The target is a DUF2877 domain-containing protein from Eubacteriales, possibly a single domain of it, with this sequence: MKYHITETASFAAGILSQYSTGTVHSVYRKTINLHLGPALVALQAASSPLSPVSLITDLQAPEMEALSIQPEDPVSTDGQSITIHSHGTRIIFNLSDALVFDSFLPDQAVPVDTSAVKEAICLSGSGGFSELFSPEPQKDSSDFGKEAFLAVAGKRLEDARHLAASSCYEESSTSLAGLIGLGIGLTPSGDDFLCGFLAGLRFAGQWEHPFARLLRKEISQHLGDTNDISRTFLSCALQGHFSRPVKELPCPDSRKILSSFSQIGHSSGIDTLCGIFYASCFFAAFS

The starting design is a 92-residue minibinder: MSRKYEKMTPGEQSEYLRRELERVVERAERIGASEADSVELLGEFLFKVHPFIENARALSVAEEVVKGVELPEVKRALNEMIDFLRELVAAQ

Predicted structure:
Amino acid sequence: MKYHITETASFAAGILSQYSTGTVHSVYRKTINLHLGPALVALQAASSPLSPVSLITDLQAPEMEALSIQPEDPVSTDGQSITIHSHGTRIIFNLSDALVFDSFLPDQAVPVDTSAVKEAICLSGSGGFSELFSPEPQKDSSDFGKEAFLAVAGKRLEDARHLAASSCYEESSTSLAGLIGLGIGLTPSGDDFLCGFLAGLRFAGQWEHPFARLLRKEISQHLGDTNDISRTFLSCALQGHFSRPVKELPCPDSRKILSSFSQIGHSSGIDTLCGIFYASCFFAAFS
Amino acid sequence: MSRKYEKMTPGEQSEYLRRELERVVERAERIGASEADSVELLGEFLFKVHPFIENARALSVAEEVVKGVELPEVKRALNEMIDFLRELVAAQ
Repeated sequence: MKYHITETASFAAGILSQYSTGTVHSVYRKTINLHLGPALVALQAASSPLSPVSLITDLQAPEMEALSIQPEDPVSTDGQSITIHSHGTRIIFNLSDALVFDSFLPDQAVPVDTSAVKEAICLSGSGGFSELFSPEPQKDSSDFGKEAFLAVAGKRLEDARHLAASSCYEESSTSLAGLIGLGIGLTPSGDDFLCGFLAGLRFAGQWEHPFARLLRKEISQHLGDTNDISRTFLSCALQGHFSRPVKELPCPDSRKILSSFSQIGHSSGIDTLCGIFYASCFFAAFS
Repeated sequence: MSRKYEKMTPGEQSEYLRRELERVVERAERIGASEADSVELLGEFLFKVHPFIENARALSVAEEVVKGVELPEVKRALNEMIDFLRELVAAQ
């Protein structure tokens, strides 16, 4: 059984060059996550959105399901092929001709249209963080989960802003890092927001600002407060690696921004976009 | 802390969650928390532990703890959390 990887992220390619053996971590309809050493990489169906850990295959979702790959199946790689041993057969993905997406976002000030970003957030109709930036937030929440999320997230963002305005950078960074794990699911809203905030640091050229250094340290020290999948994305963001929608964000069109970020999944893309927006407002106050 | 929880026996996990939830409830009652403040305090507890816990265990613990809650605003907030956990268990 021989298949192809059509596109890979540069971060994922780096993982494949460092580690030669592993196991299948988890299997979903469009994604098979692989453990390689301490890292995760994701085999994804064709046309899937590209993340820093993506290995985009030439297979559609039904074809991927038909492989019958299971958690704990052995994985090996020589950097040019990935082999999964499943039920006595060898399934091989060749990546020697794969396009490489550079997932690294330079720490370099670039113009991001914050009005277009804000407009995309308001147009999304997404839950999660977008409700904190909406001019008319939904008031009729009957769901503890939504009410608790907005209360906890709102307070942490308000405290972080006030503390930073008072030059209390350690306390501000602790408040933001407390968003790790906030929310339900495989990519909690708080983790996605922090990935966006970290991207915002890159877009502002502020990665080495004293506050940014403290925040990055706090996030790194609390990566254990979330699940393996979301930790992987936060770890990539801490190393300056982001998804294609984030890398392509410098764009004046709010509709394209909304469309691009909505493709990341559920509310995860919009929560990331909220993090980018909040970071831009956060550093505008610094001079 | 999360790694310590995952290494506990089922009985130790239930006892840990009960103690942590009781601590939050006791704090909320001591300060006379409103229902909204109680939702925030319970939310901080829930989101801190949720990545590592079983929903059914959290539900069982919360149903036991709510019986001892005296302040009506705190009790209402905890019952809302219980309803949320019931929905999560049902969706599994």

The site centres on a helical stretch of the target, where nonpolar Phe144, Ala148, Phe149, Ala151 and Val152 lie among charged Glu147, Lys155 and Arg156. Nearby loops contribute Asp143, Gly181 through Ile184, and Asp225 through Asn227. The binder faces this surface mainly with helices 3 and 5. All structures and outcomes here come from computational prediction, not from laboratory measurement.

What happens when the binder's Glu40 changes to Trp and Glu87 to Arg? The modelled interaction gets stronger, and this design becomes the running best. On helix 3, Glu40 rests against the target's Ala151, while the broad Trp ring also covers Val152 and Lys155. On helix 5, Arg87 replaces a like-charge pairing with the target's Asp143 by a salt bridge. Both look useful, but this design cannot separate their contributions.

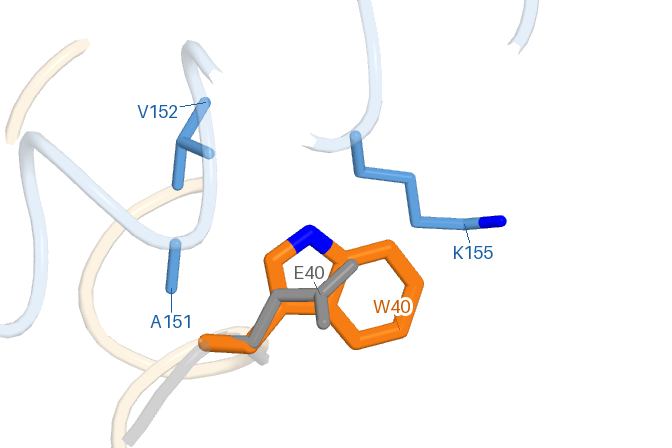
Glu40 to Trp, with the old side chain in gray, the new one in orange, and target residues Ala151, Val152 and Lys155 in blue. Each close-up shows one of several predicted models, with close polar atoms joined by dashes; the discussion ignores those that don't recur across predictions.

How does Phe47 to Lys, on binder helix 3, fare? It is expected to reduce affinity, so Phe stays. The ring nestles among the target's Ala148, Phe149, Leu182, Gly183 and Ile184. Lys keeps Leu182 and hydrogen bonds to the target's Gly178 backbone, but brings its positive charge near Arg156. Other binder contacts with Ile184 and Asp143 also disappear. The hydrogen bond probably cannot repay the lost nonpolar packing.

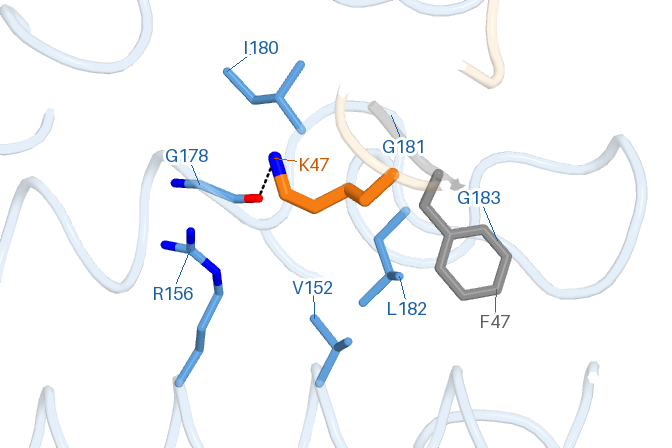
Phe47 to Lys, with target residues including Arg156, Gly178 and Leu182.

What about Ser2 to Thr with Glu44 to Ala? The predicted effect is strongly negative, and both are discarded. On binder helix 1, Ser2 hydrogen bonds to the target's Gly224 backbone, whereas Thr finds no lasting partner. On helix 3, Glu44 lies against the target's Val152 and forms a salt bridge with Arg156; Ala only grazes Val152. Either loss could contribute.

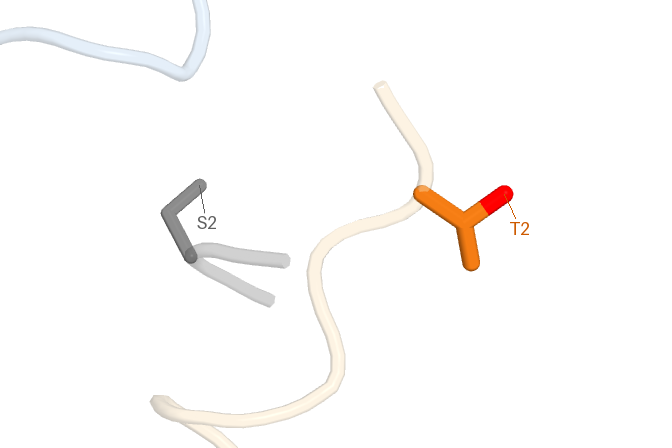
Ser2 to Thr, with the old binder overlaid on the new pose and no target residue close enough to draw.

Suppose the binder instead takes Glu44 to Arg and Leu46 to Asn? The modelled interaction gets much weaker. The binder cannot be placed reliably, so only the old contacts offer clues. Arg would face the target's Arg156 with a like charge, and Asn would put a polar group where Leu46 brushes the target's Phe144. Neither is kept.

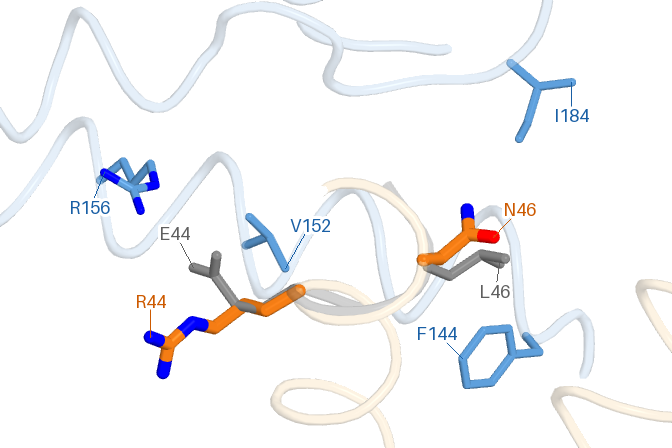
Glu44 to Arg and Leu46 to Asn, overlaid on the earlier pose beside target Phe144, Val152, Arg156 and Ile184.

Does Phe52 to Leu, in the binder loop after helix 3, make a difference? Predicted affinity stays about the same, and the running best stands. Phe lies against the target's Asp225 and Thr226, while Leu merely skims Gly224, and the binder's Pro51 loses Thr226 as well. These loop contacts appear to contribute little.

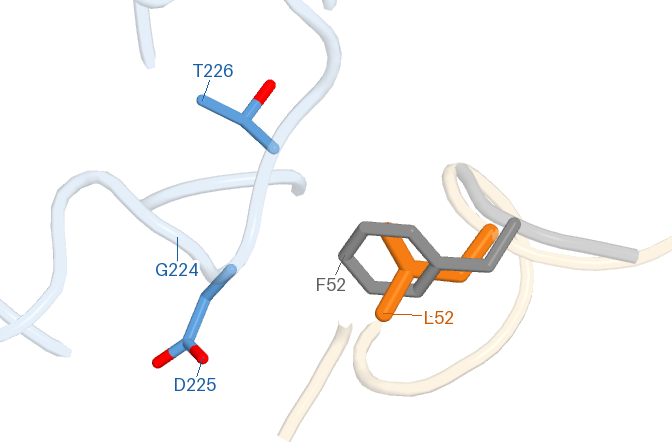
Phe52 to Leu beside target Gly224, Asp225 and Thr226.

What comes of pairing Phe47 to Leu with Met81 to Arg? This is expected to hurt badly, and the pair is dropped. No dependable binding arrangement emerges. Leu may underfill the space that binder Phe47 occupies, while Arg would introduce a charge where Met81, on helix 5, meets the target's Phe144.

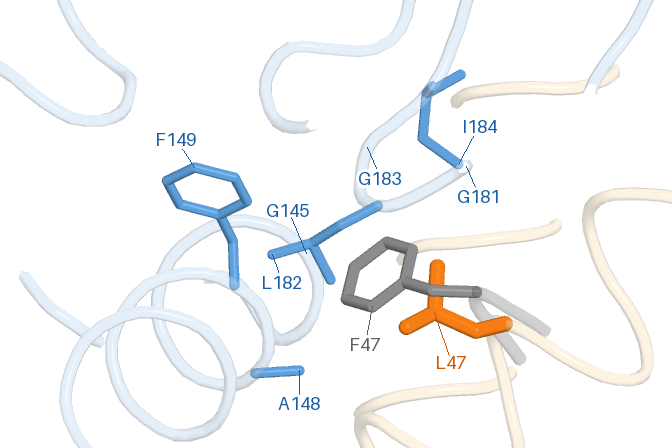
Phe47 to Leu, overlaid on the earlier pose among target residues including Ala148, Phe149, Leu182 and Ile184.

And if the binder's Phe52 changes to His? The predicted effect is roughly neutral, so Phe remains. His makes only glancing contact with the target's Gly224, Asp225 and Thr226, and binder Phe84 loses the target's Ile184. As with Leu, close packing at position 52 seems dispensable.

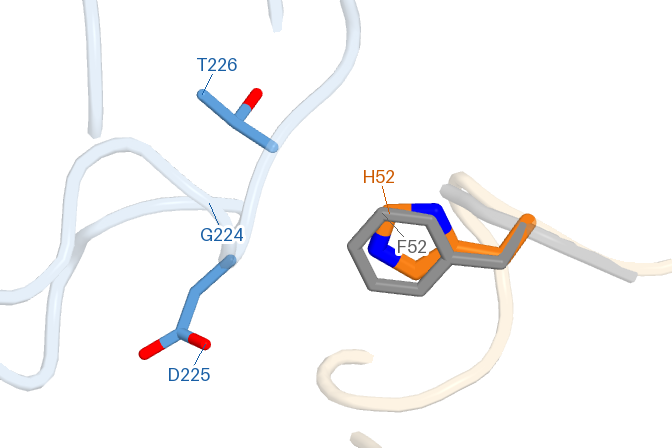
Phe52 to His beside target Gly224, Asp225 and Thr226.

How do Ser2 to Gln and Val39 to Asp work together? They are expected to reduce affinity sharply and are not carried forward. Val39, on binder helix 3, sits against the target's Phe144, Glu147 and Ala148, so Asp would put a negative charge beside both nonpolar surface and another acid. Ser2's hydrogen bond may also go, but the new placement is too uncertain to confirm either idea.

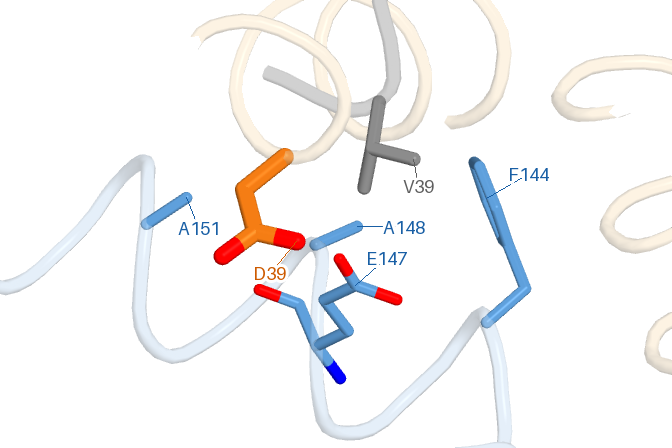
Val39 to Asp, overlaid on the earlier pose beside target Phe144, Glu147, Ala148 and Ala151.

What follows from Val39 to Leu plus Glu44 to Gln? The modelled interaction becomes far weaker, with no trustworthy pose, so the running best is unchanged. Gln resembles Glu in size but cannot form the salt bridge with the target's Arg156. Leu branches differently from Val and may fit less well near the target's Phe144.

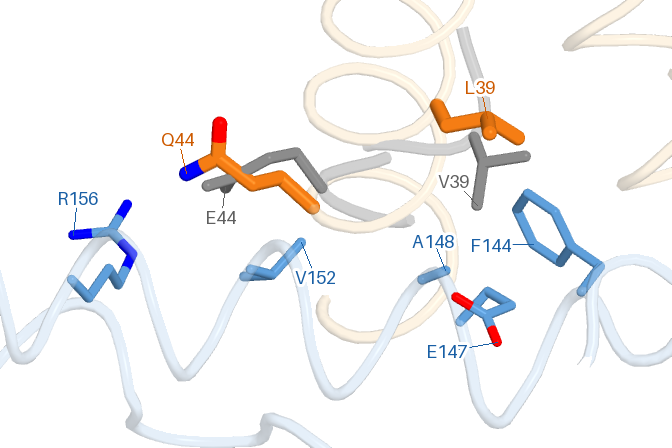
Val39 to Leu and Glu44 to Gln, with target Phe144, Glu147, Ala148, Val152 and Arg156.

What does Asn55 to Tyr do on binder helix 4? It is expected to enhance affinity and joins the running best. Asn has no consistent target contact, while Tyr just reaches Ile184. Elsewhere, binder His50 gains a hydrogen bond to the target's Gly181 backbone, and binder Leu88 settles against Ile184. The benefit may therefore be indirect, through better seating on this target loop.

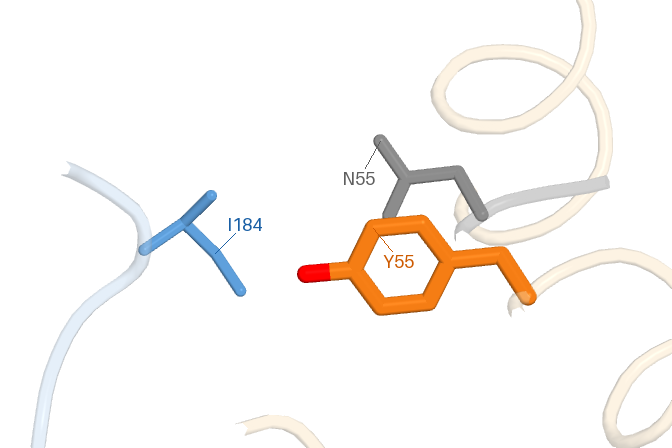
Asn55 to Tyr beside target Ile184.

What if the binder's Trp40 returns to Glu? The predicted effect is negative, so Trp is retained. Here Glu touches the same target residues, Ala151, Val152 and Lys155, so the contact partners alone do not explain the difference. Trp probably buries more nonpolar surface against them.

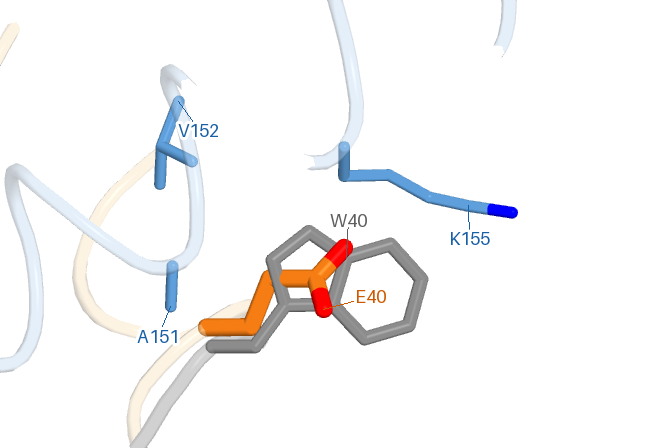
Trp40 to Glu beside target Ala151, Val152 and Lys155.

How does the binder respond to Gly43 to Val, Phe47 to Met, Ala77 to Tyr and Glu80 to Pro? The set is expected to hurt greatly and is discarded. Without a reliable pose, several causes remain possible. Gly43 and Ala77 lightly touch the target's Phe144, so larger residues might crowd it. Met gives up the aromatic ring at 47, and Pro could distort helix 5.

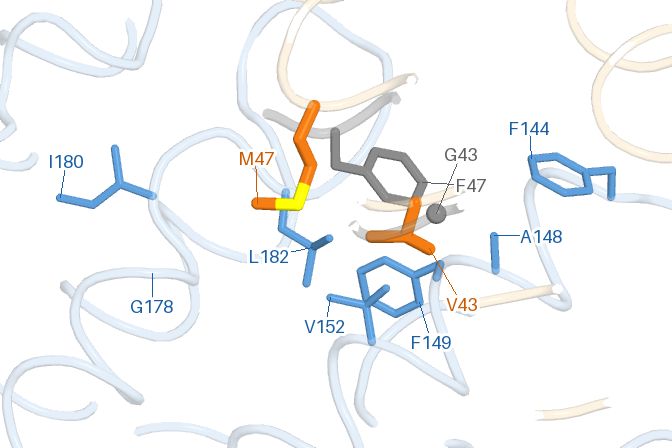
Phe47 to Met and Gly43 to Val, overlaid on the earlier pose with target residues including Phe144, Ala148, Phe149 and Val152.

Where do His50 to Leu and Pro51 to Lys lead? The modelled interaction gets weaker, and neither stays. His50, at the end of binder helix 3, hydrogen bonds to the backbone of target Gly181 and Gly183. Leu still meets Ile184 but cannot make those bonds, a plausible cost. Meanwhile, position 51 shifts from the target's Thr226 to Asp225, and binder Phe47 loses Ile184.

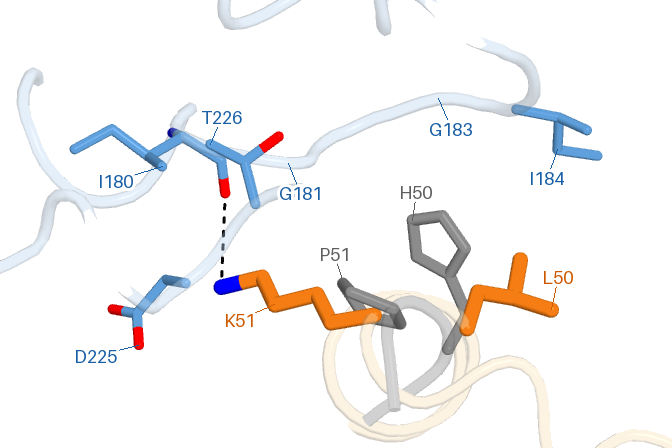
His50 to Leu and Pro51 to Lys, with target residues including Gly181, Gly183, Ile184, Asp225 and Thr226.

What is the result of Val39 to Leu, Tyr55 to His, Ala77 to Leu and Leu88 to Asn? A large reduction in affinity is expected, so the running best holds. Leu39 adds the target's Ala151 to its contacts, and position 77 still only grazes Phe144. His55 and Asn88, however, both lose the target's Ile184. Binder His50 also loses its bond to Gly181, and binder Leu42 parts from Phe144. A looser hold on the target loop may matter, though no substitution is isolated.

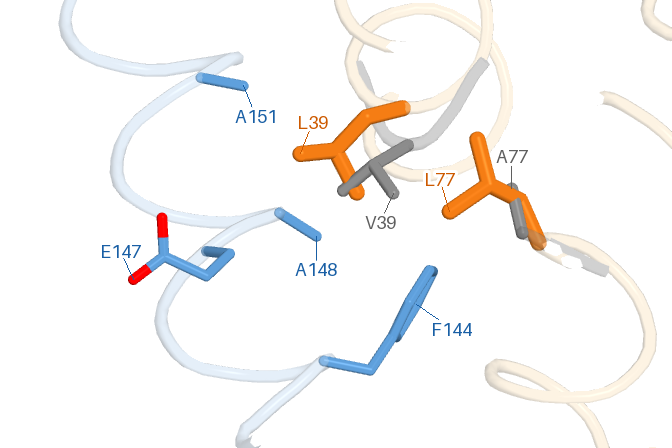
Val39 to Leu and Ala77 to Leu beside target Phe144, Glu147, Ala148 and Ala151.

How about Val39 to Ile, Leu46 to Phe, Pro51 to Val and Ala56 to Ser? The predicted effect is positive, and all four are kept. Ile39 and Val51 retain their predecessors' partners, and Ser56, like Ala, makes no stable target contact. Phe46 keeps the target's Phe144 and also reaches Ile184, although binder Phe47 and Leu88 lose Ile184. A ring spanning those nonpolar residues could help, but the credit belongs to the group.

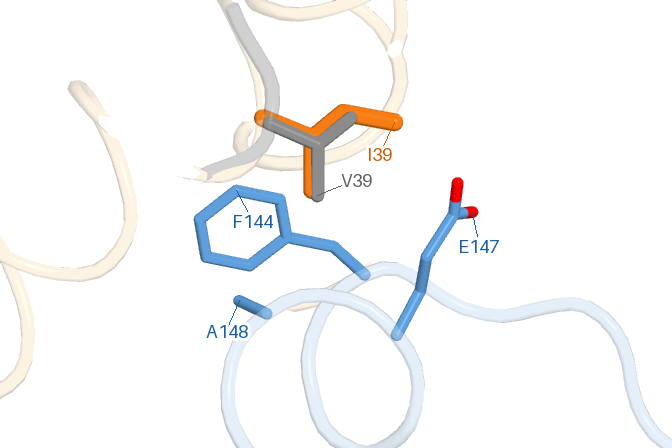
Val39 to Ile beside target Phe144, Glu147 and Ala148.

This design is the overall best, with a confidently predicted interface and a modelled interaction far stronger than the starting design's. It carries Ile39, Trp40, Phe46, Val51, Tyr55, Ser56 and Arg87: MSRKYEKMTPGEQSEYLRRELERVVERAERIGASEADSIWLLGEFFFKVHVFIEYSRALSVAEEVVKGVELPEVKRALNEMIDFLRRLVAAQ

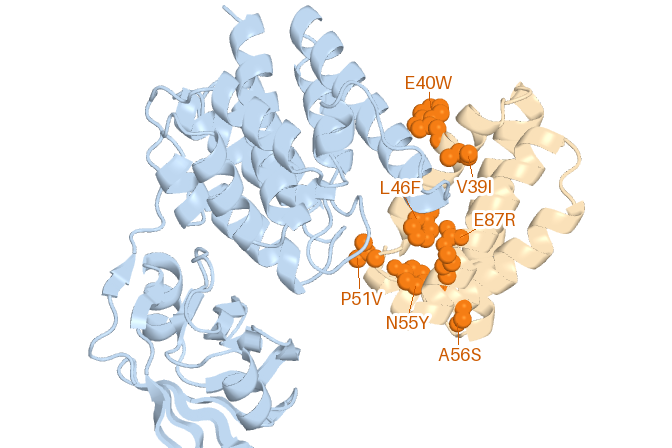
The final complex, with the target in pale blue, the binder in pale orange, and side chains that differ from the start as orange spheres.

For this target, the predictions favor a nonpolar core on binder helices 3 and 5. Aromatic Phe47 sits between the target's helix and its Leu182 loop, while binder Ile39, Leu42, Phe46, Met81 and Phe84 surround the target's Phe144. Single substitutions support Phe at 47, Trp at 40 and Tyr at 55. Around this core, the favored designs keep an acid at 44 for the target's Arg156, a base at 87 for its Asp143, and His50 for its loop backbone, although these are only tested in combinations. Binder position 52 tolerates Phe, Leu or His.

The predictions disfavor Lys at binder position 47 and Glu at 40. They also disfavor combinations that remove the acid at 44, replace His50, put Leu rather than Val or Ile at 39, or bring charged or polar side chains into the core around the target's Phe144.